Researcher: The target's only tryptophan sits in a loop at the edge of an otherwise helical site. What are the proteins?

Modeller: The target is an ESAT-6-like protein from Vallitalea, possibly one domain of it, and the design is a 69-residue minibinder. Both structures and binding verdicts are computed, with the verdicts drawn from scoring predicted interfaces, so nothing is measured.

Researcher: Here is the target sequence: MASFQVTTQLLNDKAGTIGNINERFLSIMADITRLMHNLQDEWQSEASNQFVAKFDQLNNDFKQYSEVIASYQKFLTNAATDYTSADSAIKSATADLFS

And here is the starting binder: MEKEKKKKIERLLKKMIKKLRKLIPDLRDFRPAIGGGGPSAQLPVRDLIRSFSDLRDLAVEFYRAAKKR

In silico complex, binder last:
Amino acid sequence: MASFQVTTQLLNDKAGTIGNINERFLSIMADITRLMHNLQDEWQSEASNQFVAKFDQLNNDFKQYSEVIASYQKFLTNAATDYTSADSAIKSATADLFS
Amino acid sequence: MEKEKKKKIERLLKKMIKKLRKLIPDLRDFRPAIGGGGPSAQLPVRDLIRSFSDLRDLAVEFYRAAKKR
Repeated sequence: MASFQVTTQLLNDKAGTIGNINERFLSIMADITRLMHNLQDEWQSEASNQFVAKFDQLNNDFKQYSEVIASYQKFLTNAATDYTSADSAIKSATADLFS
Repeated sequence: MEKEKKKKIERLLKKMIKKLRKLIPDLRDFRPAIGGGGPSAQLPVRDLIRSFSDLRDLAVEFYRAAKKR
């Protein structure tokens, strides 16, 4: 029967991957925001206003999602720390028994 | 619409389309990376991907309309 094991390395690797992806999303969103402001300056129309408004709503939704991603990243980092602390406690208790 | 303004608007839309075409696959690839979450963790990503795709398609529509003039 196979056993499953979650390691601190797997948790930290996943947290790092999630963080890098979230940084990439935020960078692209910043670029699009800048392009939207430039577009609004050059193109004053009902169509461009609706386009910018659609983006603004989407950007707000994305910011909320990005906060969830950051919270999940923190959860993974904390879980890795908890496993390290538990492992150290077990090793210390085991060493005391083998005096 | 002035020819200079038309070209500037076309360039801005083209840049936005390029950025959105990068973002959408990255969001799609992120869903598996976050994996293991409950059903509610996955719903916002699907809606975001759809919304960004709609924005990209609208940008393409405006770009094509601008080029036709």

Each round edits the best binder so far, the reference. What comes of alanine in place of Phe30, in the first helix, and leucine in place of Phe62, in the second?

Modeller: Predicted binding is about the same. Ala30 keeps the target's Ile21 and Phe25 but no longer reaches Ile18 or Ile69. Leu62 still meets the target's Trp43 and Phe51, losing Ala47. Neither ring appears essential, and the start remains the reference.

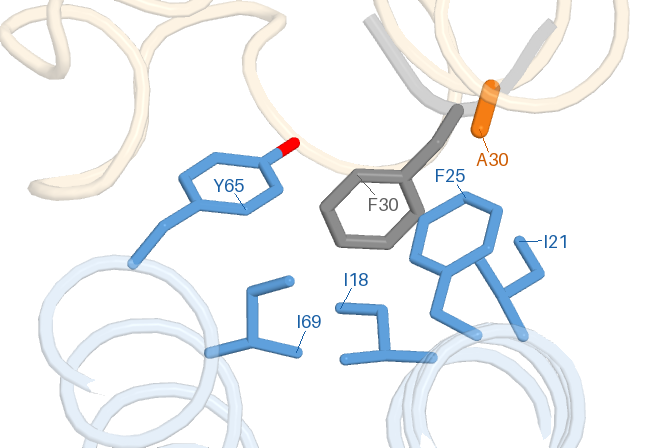
Alanine in place of Phe30 near the target's Ile21 and Phe25, with the old side chain gray, the new orange and target residues blue. Throughout, dashed lines are the polar contacts of just the one model drawn; only those that persist from model to model count as bonds in the text.

Researcher: What about tyrosine in place of Phe30, with leucine in place of Ala59 in the second helix?

Modeller: The modelled interaction gets much weaker. Tyr30 trades the target's Phe25 for Tyr65, while Leu59 meets only the target's Phe51, as alanine does. The binder's Met16 loses that same ring. Crowding or a poorly accommodated hydroxyl could be responsible.

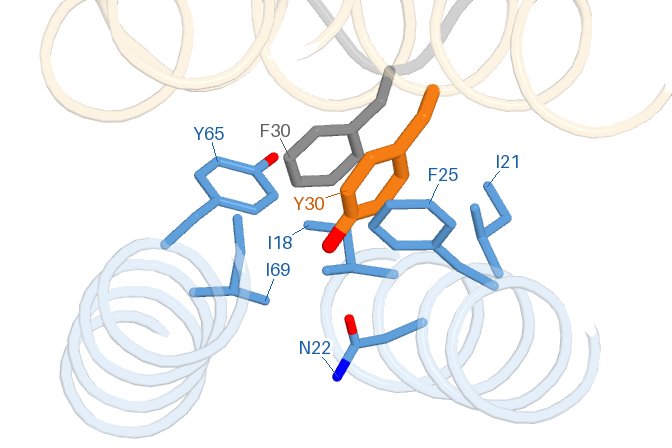
Tyrosine in place of Phe30, with the target's Ile18, Ile21, Phe25 and Tyr65.

Researcher: And glutamate in place of Lys8, methionine in place of Leu13 and arginine in place of Phe30, all in the first helix?

Modeller: That design is far inferior by the score, and cannot be placed reliably on the target. In the reference, Lys8 forms a salt bridge with the target's Glu42, Leu13 rests against its Leu39, and Phe30 occupies a nonpolar patch. Reversing the charge beside Glu42 is one plausible cause.

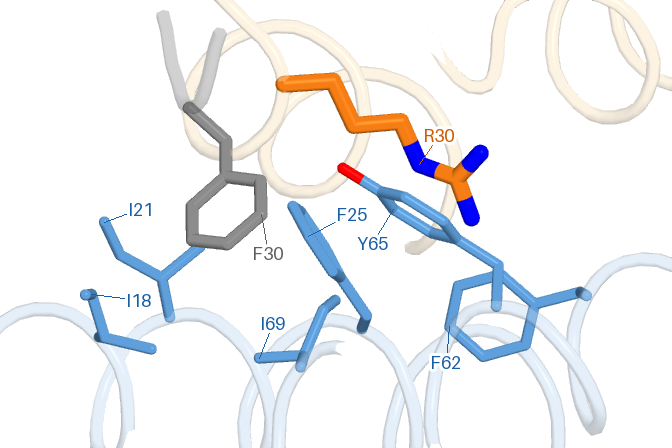
Arginine in place of Phe30, overlaid on the earlier pose near the target's Ile21 and Phe25.

Researcher: Suppose we have arginine in place of Ala33 in the first helix, with phenylalanine in place of Leu55 and tyrosine in place of Leu58 in the second.

Modeller: The score hardly moves. Arg33 loses alanine's backbone hydrogen bond to the target's Lys14. The binder's Phe55 keeps leucine's partners, including the target's Phe51, and adds Met36, while Tyr58 reaches the target's Lys54. There seems to be room for rings here, without a net benefit.

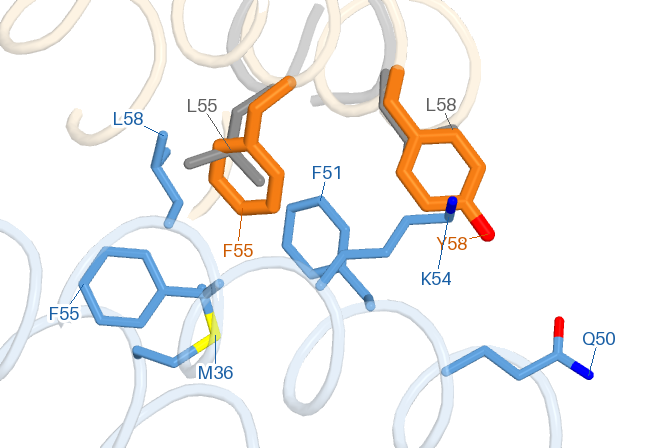
Phenylalanine in place of Leu55 and tyrosine in place of Leu58, by the target's Met36, Phe51 and Lys54.

Researcher: How about leucine in place of Ile9 and tyrosine in place of Lys22, in the first helix, plus alanine in place of Leu58?

Modeller: Predicted binding is much weaker, with no trustworthy placement. In the reference, Ile9 nestles against the target's Leu39, Glu42 and Trp43, Lys22 grazes its Ile28, and the binder's Leu58 covers its Phe51. Altered branching or lost bulk might matter, but the edits cannot be separated.

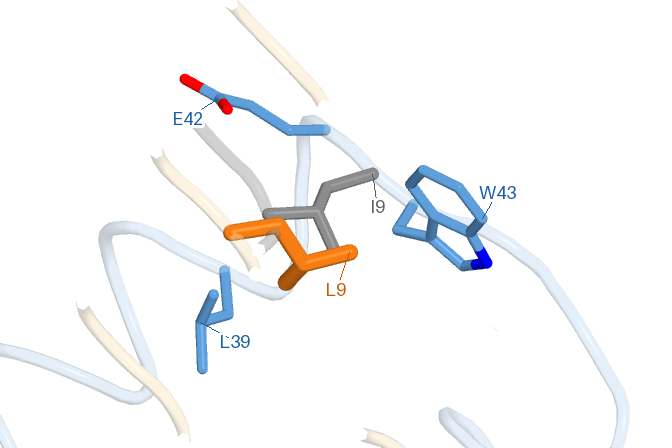
Leucine in place of Ile9, beside the target's Leu39, Glu42 and Trp43.

Researcher: What happens with phenylalanine in place of Met16 and phenylalanine in place of Ala33, both in the first helix?

Modeller: The result is far inferior by the score. Phe16 gains the target's Ile32 and Phe55 but gives up Leu35 and Leu39, and the binder's Ile9 loses Leu39 too. Phe33 moves its backbone hydrogen bond from the target's Lys14 to Tyr72. The bulky rings may disturb how the helix sits.

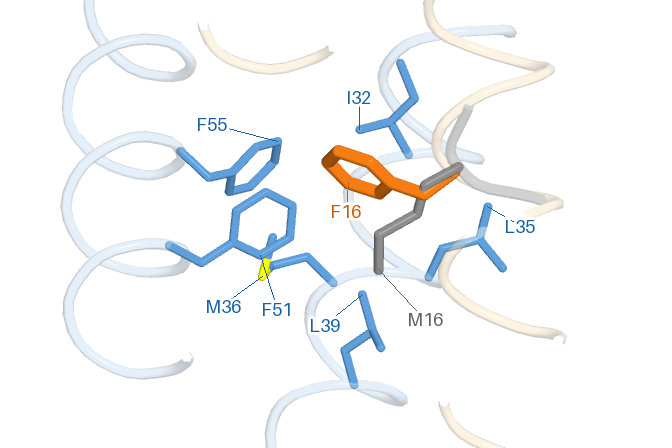
Phenylalanine in place of Met16, among the target's Ile32, Leu35, Leu39 and Phe55.

Researcher: And isoleucine in place of Met16, glutamate in place of Phe30 and valine in place of Ala33?

Modeller: Predicted binding is stronger, and this becomes the reference. Ile16 keeps methionine's partners, the target's Leu35, Met36, Leu39 and Phe51, with a less flexible side chain. Glu30 retains the target's Ile21 and Phe25 and adds a salt bridge to Arg24. Val33 preserves the bond to the target's Lys14 and reaches Ile21. Any of these could contribute.

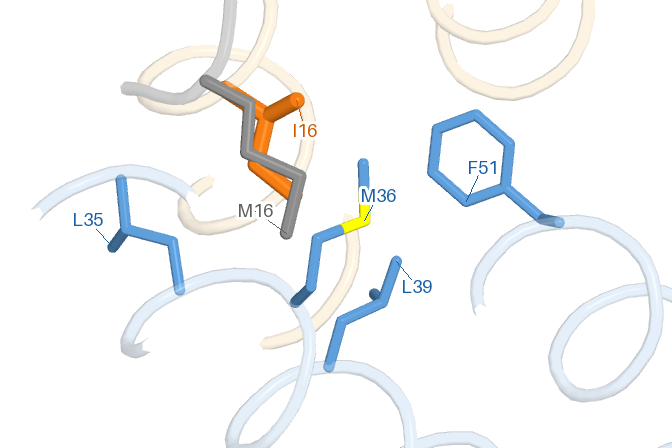
Isoleucine in place of Met16, with the target's Leu35, Met36, Leu39 and Phe51.

Researcher: Early in the second helix, what about glutamate in place of Ala41 and methionine in place of Pro44?

Modeller: The modelled interaction gets stronger, so both edits pass into the reference. Neither old residue has a consistent partner. Now Glu41 lies against the target's Val68, and Met44 against Tyr65 and Val68. The longer side chains probably help by covering more nonpolar surface.

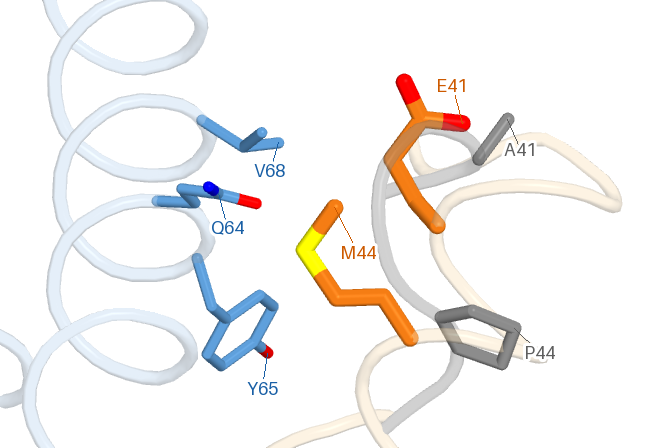
Glutamate in place of Ala41 and methionine in place of Pro44, near the target's Tyr65 and Val68.

Researcher: What does glutamine in place of Leu55 do, alongside leucine in place of Phe62?

Modeller: It leaves predicted binding essentially unchanged, and the reference stands. Gln55 keeps leucine's neighbours and hydrogen bonds to the backbone of the target's Phe51 and Phe55, which may offset burying a polar group. Leu62 again loses the target's Ala47.

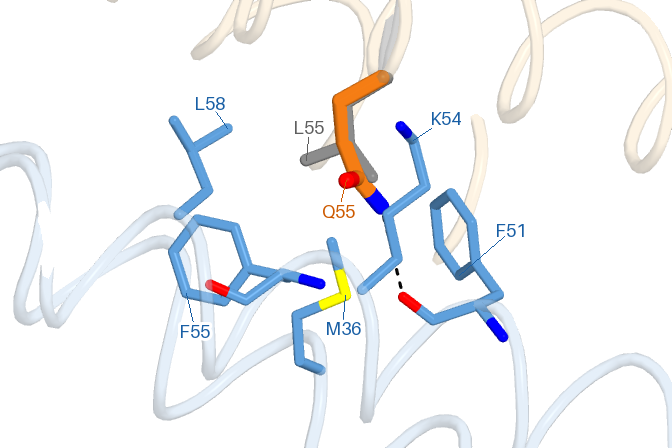
Glutamine in place of Leu55, beside the target's Phe51 and Phe55.

Researcher: In the first helix, how do lysine in place of Leu13, isoleucine in place of Lys15 and serine in place of Leu20 fare?

Modeller: They are far inferior by the score, and the binder's position becomes uncertain. The original residues touch the target's Leu39, Leu35 and Ile32, respectively. Replacing leucines with charged or small polar groups probably undermines this hydrophobic face, and perhaps the binder's own core.

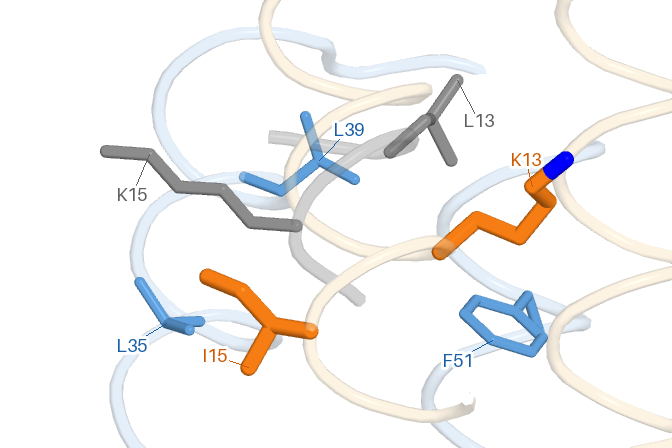
Lysine in place of Leu13 and isoleucine in place of Lys15, near the target's Leu35 and Leu39.

Researcher: Take arginine in place of Lys8, with glutamate in place of Arg50 and glutamate in place of Leu58 in the second helix.

Modeller: The modelled interaction holds about level. Arg8 preserves the salt bridge to the target's Glu42, and position 50 has no steady partner either way. Glu58 stays against the target's Phe51 and pairs with Lys54, but that extra bridge brings no overall gain.

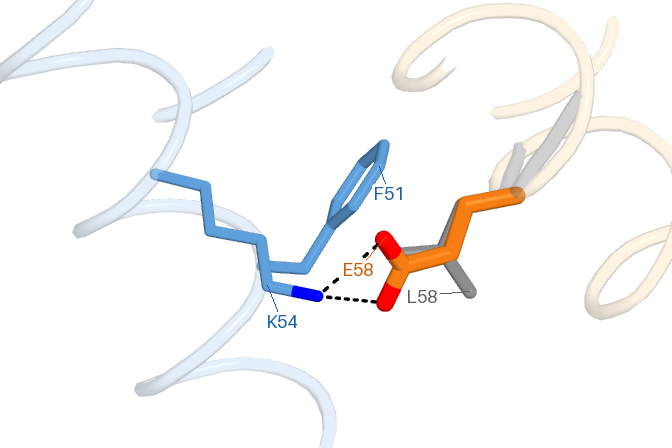
Glutamate in place of Leu58, with the target's Phe51 and Lys54.

Researcher: What of leucine in place of Met44, arginine in place of Ser51 and tyrosine in place of Phe62, along the second helix?

Modeller: By the score, it is roughly a tie. Leu44 keeps the target's Tyr65 but trades Val68 for Gln64. Arg51 adds a salt bridge to the target's Asp61, and Tyr62 retains phenylalanine's partners. Exposed bridges often add little, because water already satisfies the charges.

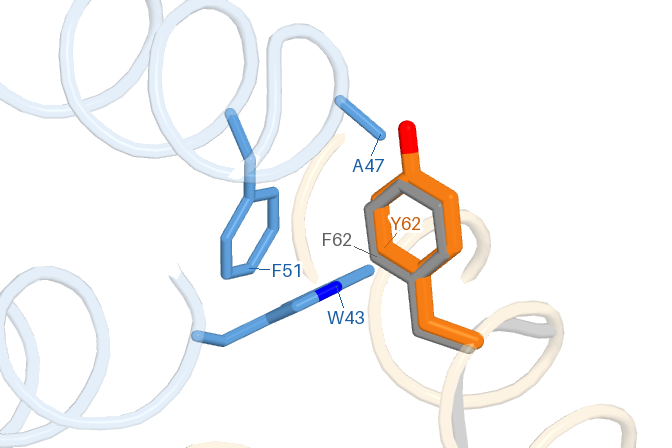
Tyrosine in place of Phe62, against the target's Trp43, Ala47 and Phe51.

Researcher: And lysine in place of Leu13, proline in place of Gly36 in the connecting loop, and tyrosine in place of Leu55?

Modeller: Predicted binding is far weaker, and the binder shifts. Lys13 leaves the target's Leu39 for Trp43, Pro36 loses glycine's faint contact with the target's Tyr72, and Tyr55 moves from the target's Phe51 toward Phe25 and Phe62. Since phenylalanine is tolerated at binder position 55, ring size alone is an unlikely explanation. Lys13 is a suspect, shared with another much weaker prediction.

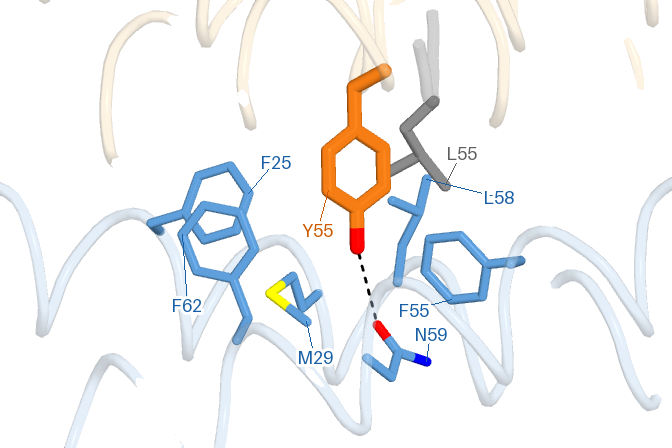
Tyrosine in place of Leu55, with the old binder overlaid on the new pose near the target's Phe25, Phe55 and Phe62.

Researcher: How about histidine in place of Asp54 and methionine in place of Leu55, neighbours in the second helix?

Modeller: Little changes in predicted binding. Asp54 only brushes the target's Lys54, and His54 has no lasting contact. Met55 trades the target's Met36 for Leu58 while keeping Phe51, Lys54 and Phe55, so a flexible nonpolar chain seems to serve about as well.

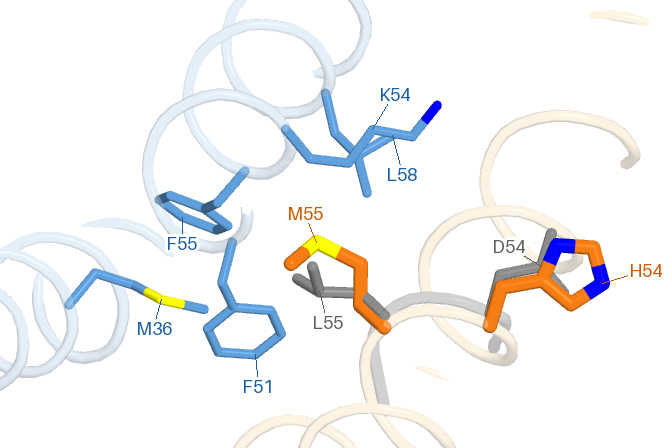
Methionine in place of Leu55 and histidine in place of Asp54, near the target's Phe51, Lys54 and Phe55.

Researcher: What follows from serine in place of Leu27 and lysine in place of Glu30, in the first helix?

Modeller: The modelled interaction gets much weaker, and the binder repositions. Both positions lose the target's Phe25, and the salt bridges from the binder's Glu30 and Asp26 to the target's Arg24 disappear. Lost hydrophobic cover and a positive charge near that arginine could both contribute.

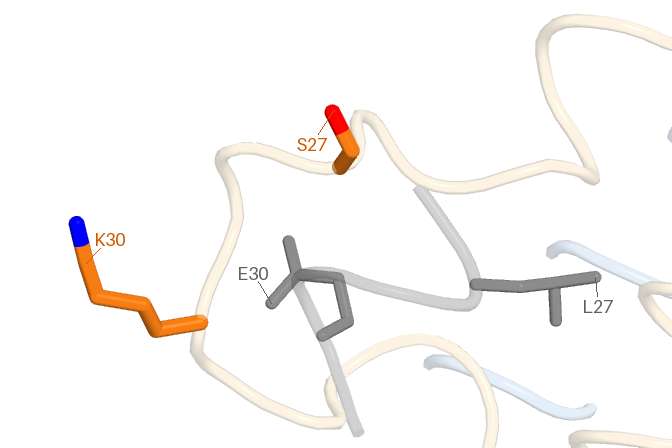
Serine in place of Leu27 and lysine in place of Glu30, with the old binder overlaid on the new pose and no target residue close enough to draw.

Researcher: Consider alanine in place of Asp26 in the first helix, with isoleucine in place of Leu55 and glutamate in place of Leu58.

Modeller: That is about even with the reference by the score. Ala26 gives up the bridge to the target's Arg24, and Ile55 loses the target's Met36 and Phe55. Glu58 again pairs with the target's Lys54. Either the losses are minor or that pairing compensates.

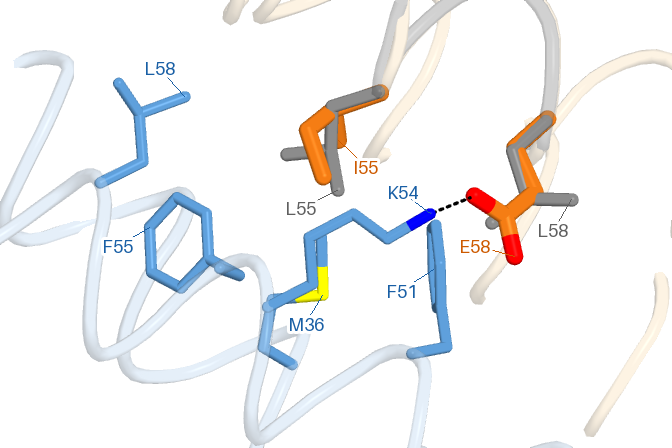
Isoleucine in place of Leu55 and glutamate in place of Leu58, by the target's Phe51 and Lys54.

Researcher: And aspartate in place of Lys8, with alanine in place of Gly36?

Modeller: Predicted binding becomes much weaker. Asp8 puts a negative charge beside the target's Glu42, where lysine forms a salt bridge. Ala36, like glycine, just skims the target's Tyr72. Repulsion is the likelier cause, fitting the results with glutamate and arginine at position 8.

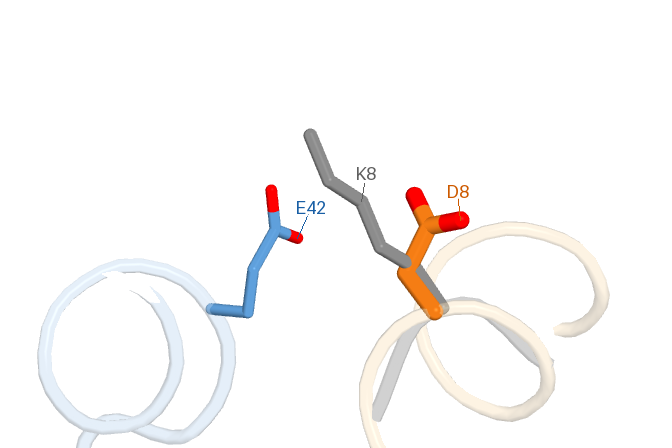
Aspartate in place of Lys8, next to the target's Glu42.

Researcher: What about serine in place of Leu27, with asparagine in place of Phe52 in the second helix?

Modeller: The design is inferior by the score. Ser27 again loses the target's Phe25. Phe52 sits against the target's Met29 and Leu58, whereas Asn52 only just reaches that leucine. Smaller polar groups probably leave this hydrophobic surface poorly covered.

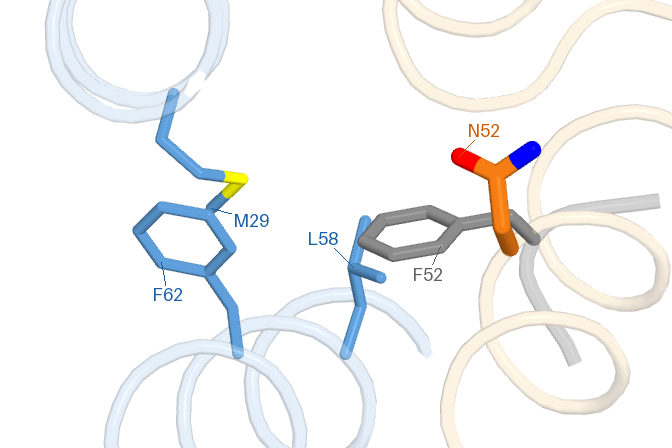
Asparagine in place of Phe52, near the target's Met29, Leu58 and Phe62.

Researcher: How do methionine in place of Lys22, isoleucine in place of Val33 and leucine in place of Gly36 compare?

Modeller: The modelled interaction is much the same. Met22 removes a like charge near the target's Arg24 but loses Ile28. Ile33 behaves like valine. Leu36 gains the target's Val68 and Tyr72, while the binder's Glu41 loses Val68, so gains and losses may cancel.

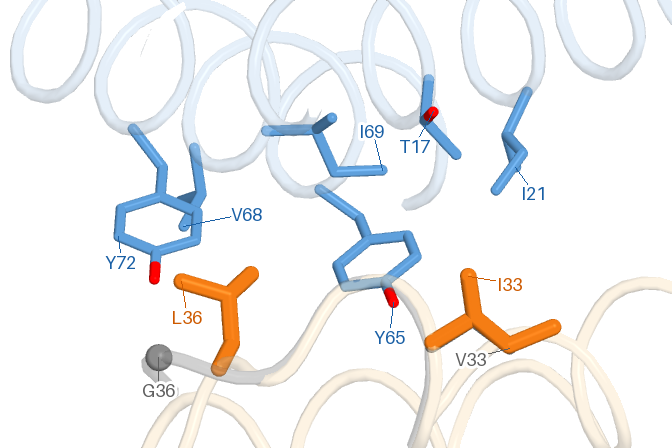
Isoleucine in place of Val33 and leucine in place of Gly36, near the target's Ile21, Val68 and Tyr72.

Researcher: Which design is best overall?

Modeller: The reference carrying Ile16, Glu30, Val33, Glu41 and Met44. It is far superior to the start by the score, with a confidently predicted interface. Its sequence is: MEKEKKKKIERLLKKIIKKLRKLIPDLRDERPVIGGGGPSEQLMVRDLIRSFSDLRDLAVEFYRAAKKR

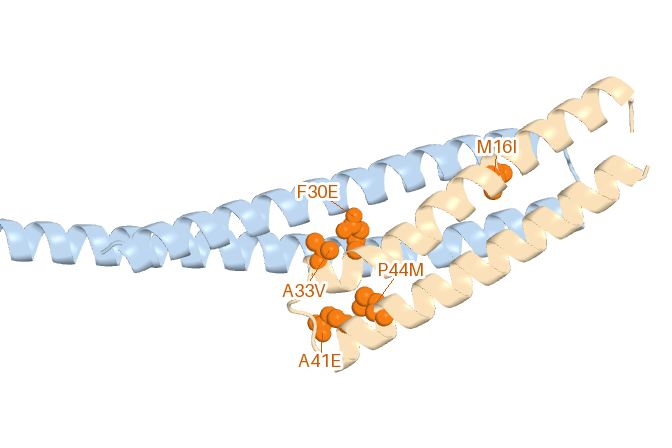
The final complex, with the target pale blue, the binder pale orange and side chains that differ from the start as orange spheres.

Researcher: So what does this target want from a binder?

Modeller: The predictions favor a hydrophobic face bordered by matching charges, though combined edits make individual roles inferences. On the binder's first helix, that means Ile9, Leu13, Ile16 and Leu20 along the target's surface from Trp43 to Ile32, Leu27 against its Phe25, and a branched residue at 33 by its Ile21. Lysine or arginine at 8 suits the target's Glu42, and glutamate at 30 suits its Arg24.

On the second helix, they favor Phe52 against the target's Met29 and Leu58, and side chains at 41 and 44 long enough to reach its Tyr65 and Val68 patch. Binder positions 55, 58 and 62, around the target's Phe51, accept several medium or large side chains.

Going by the weaker predictions, avoid an acid at binder position 8, a base at 13 or 30, small polar residues at 20, 27 or 52, and phenylalanines at 16 and 33 together.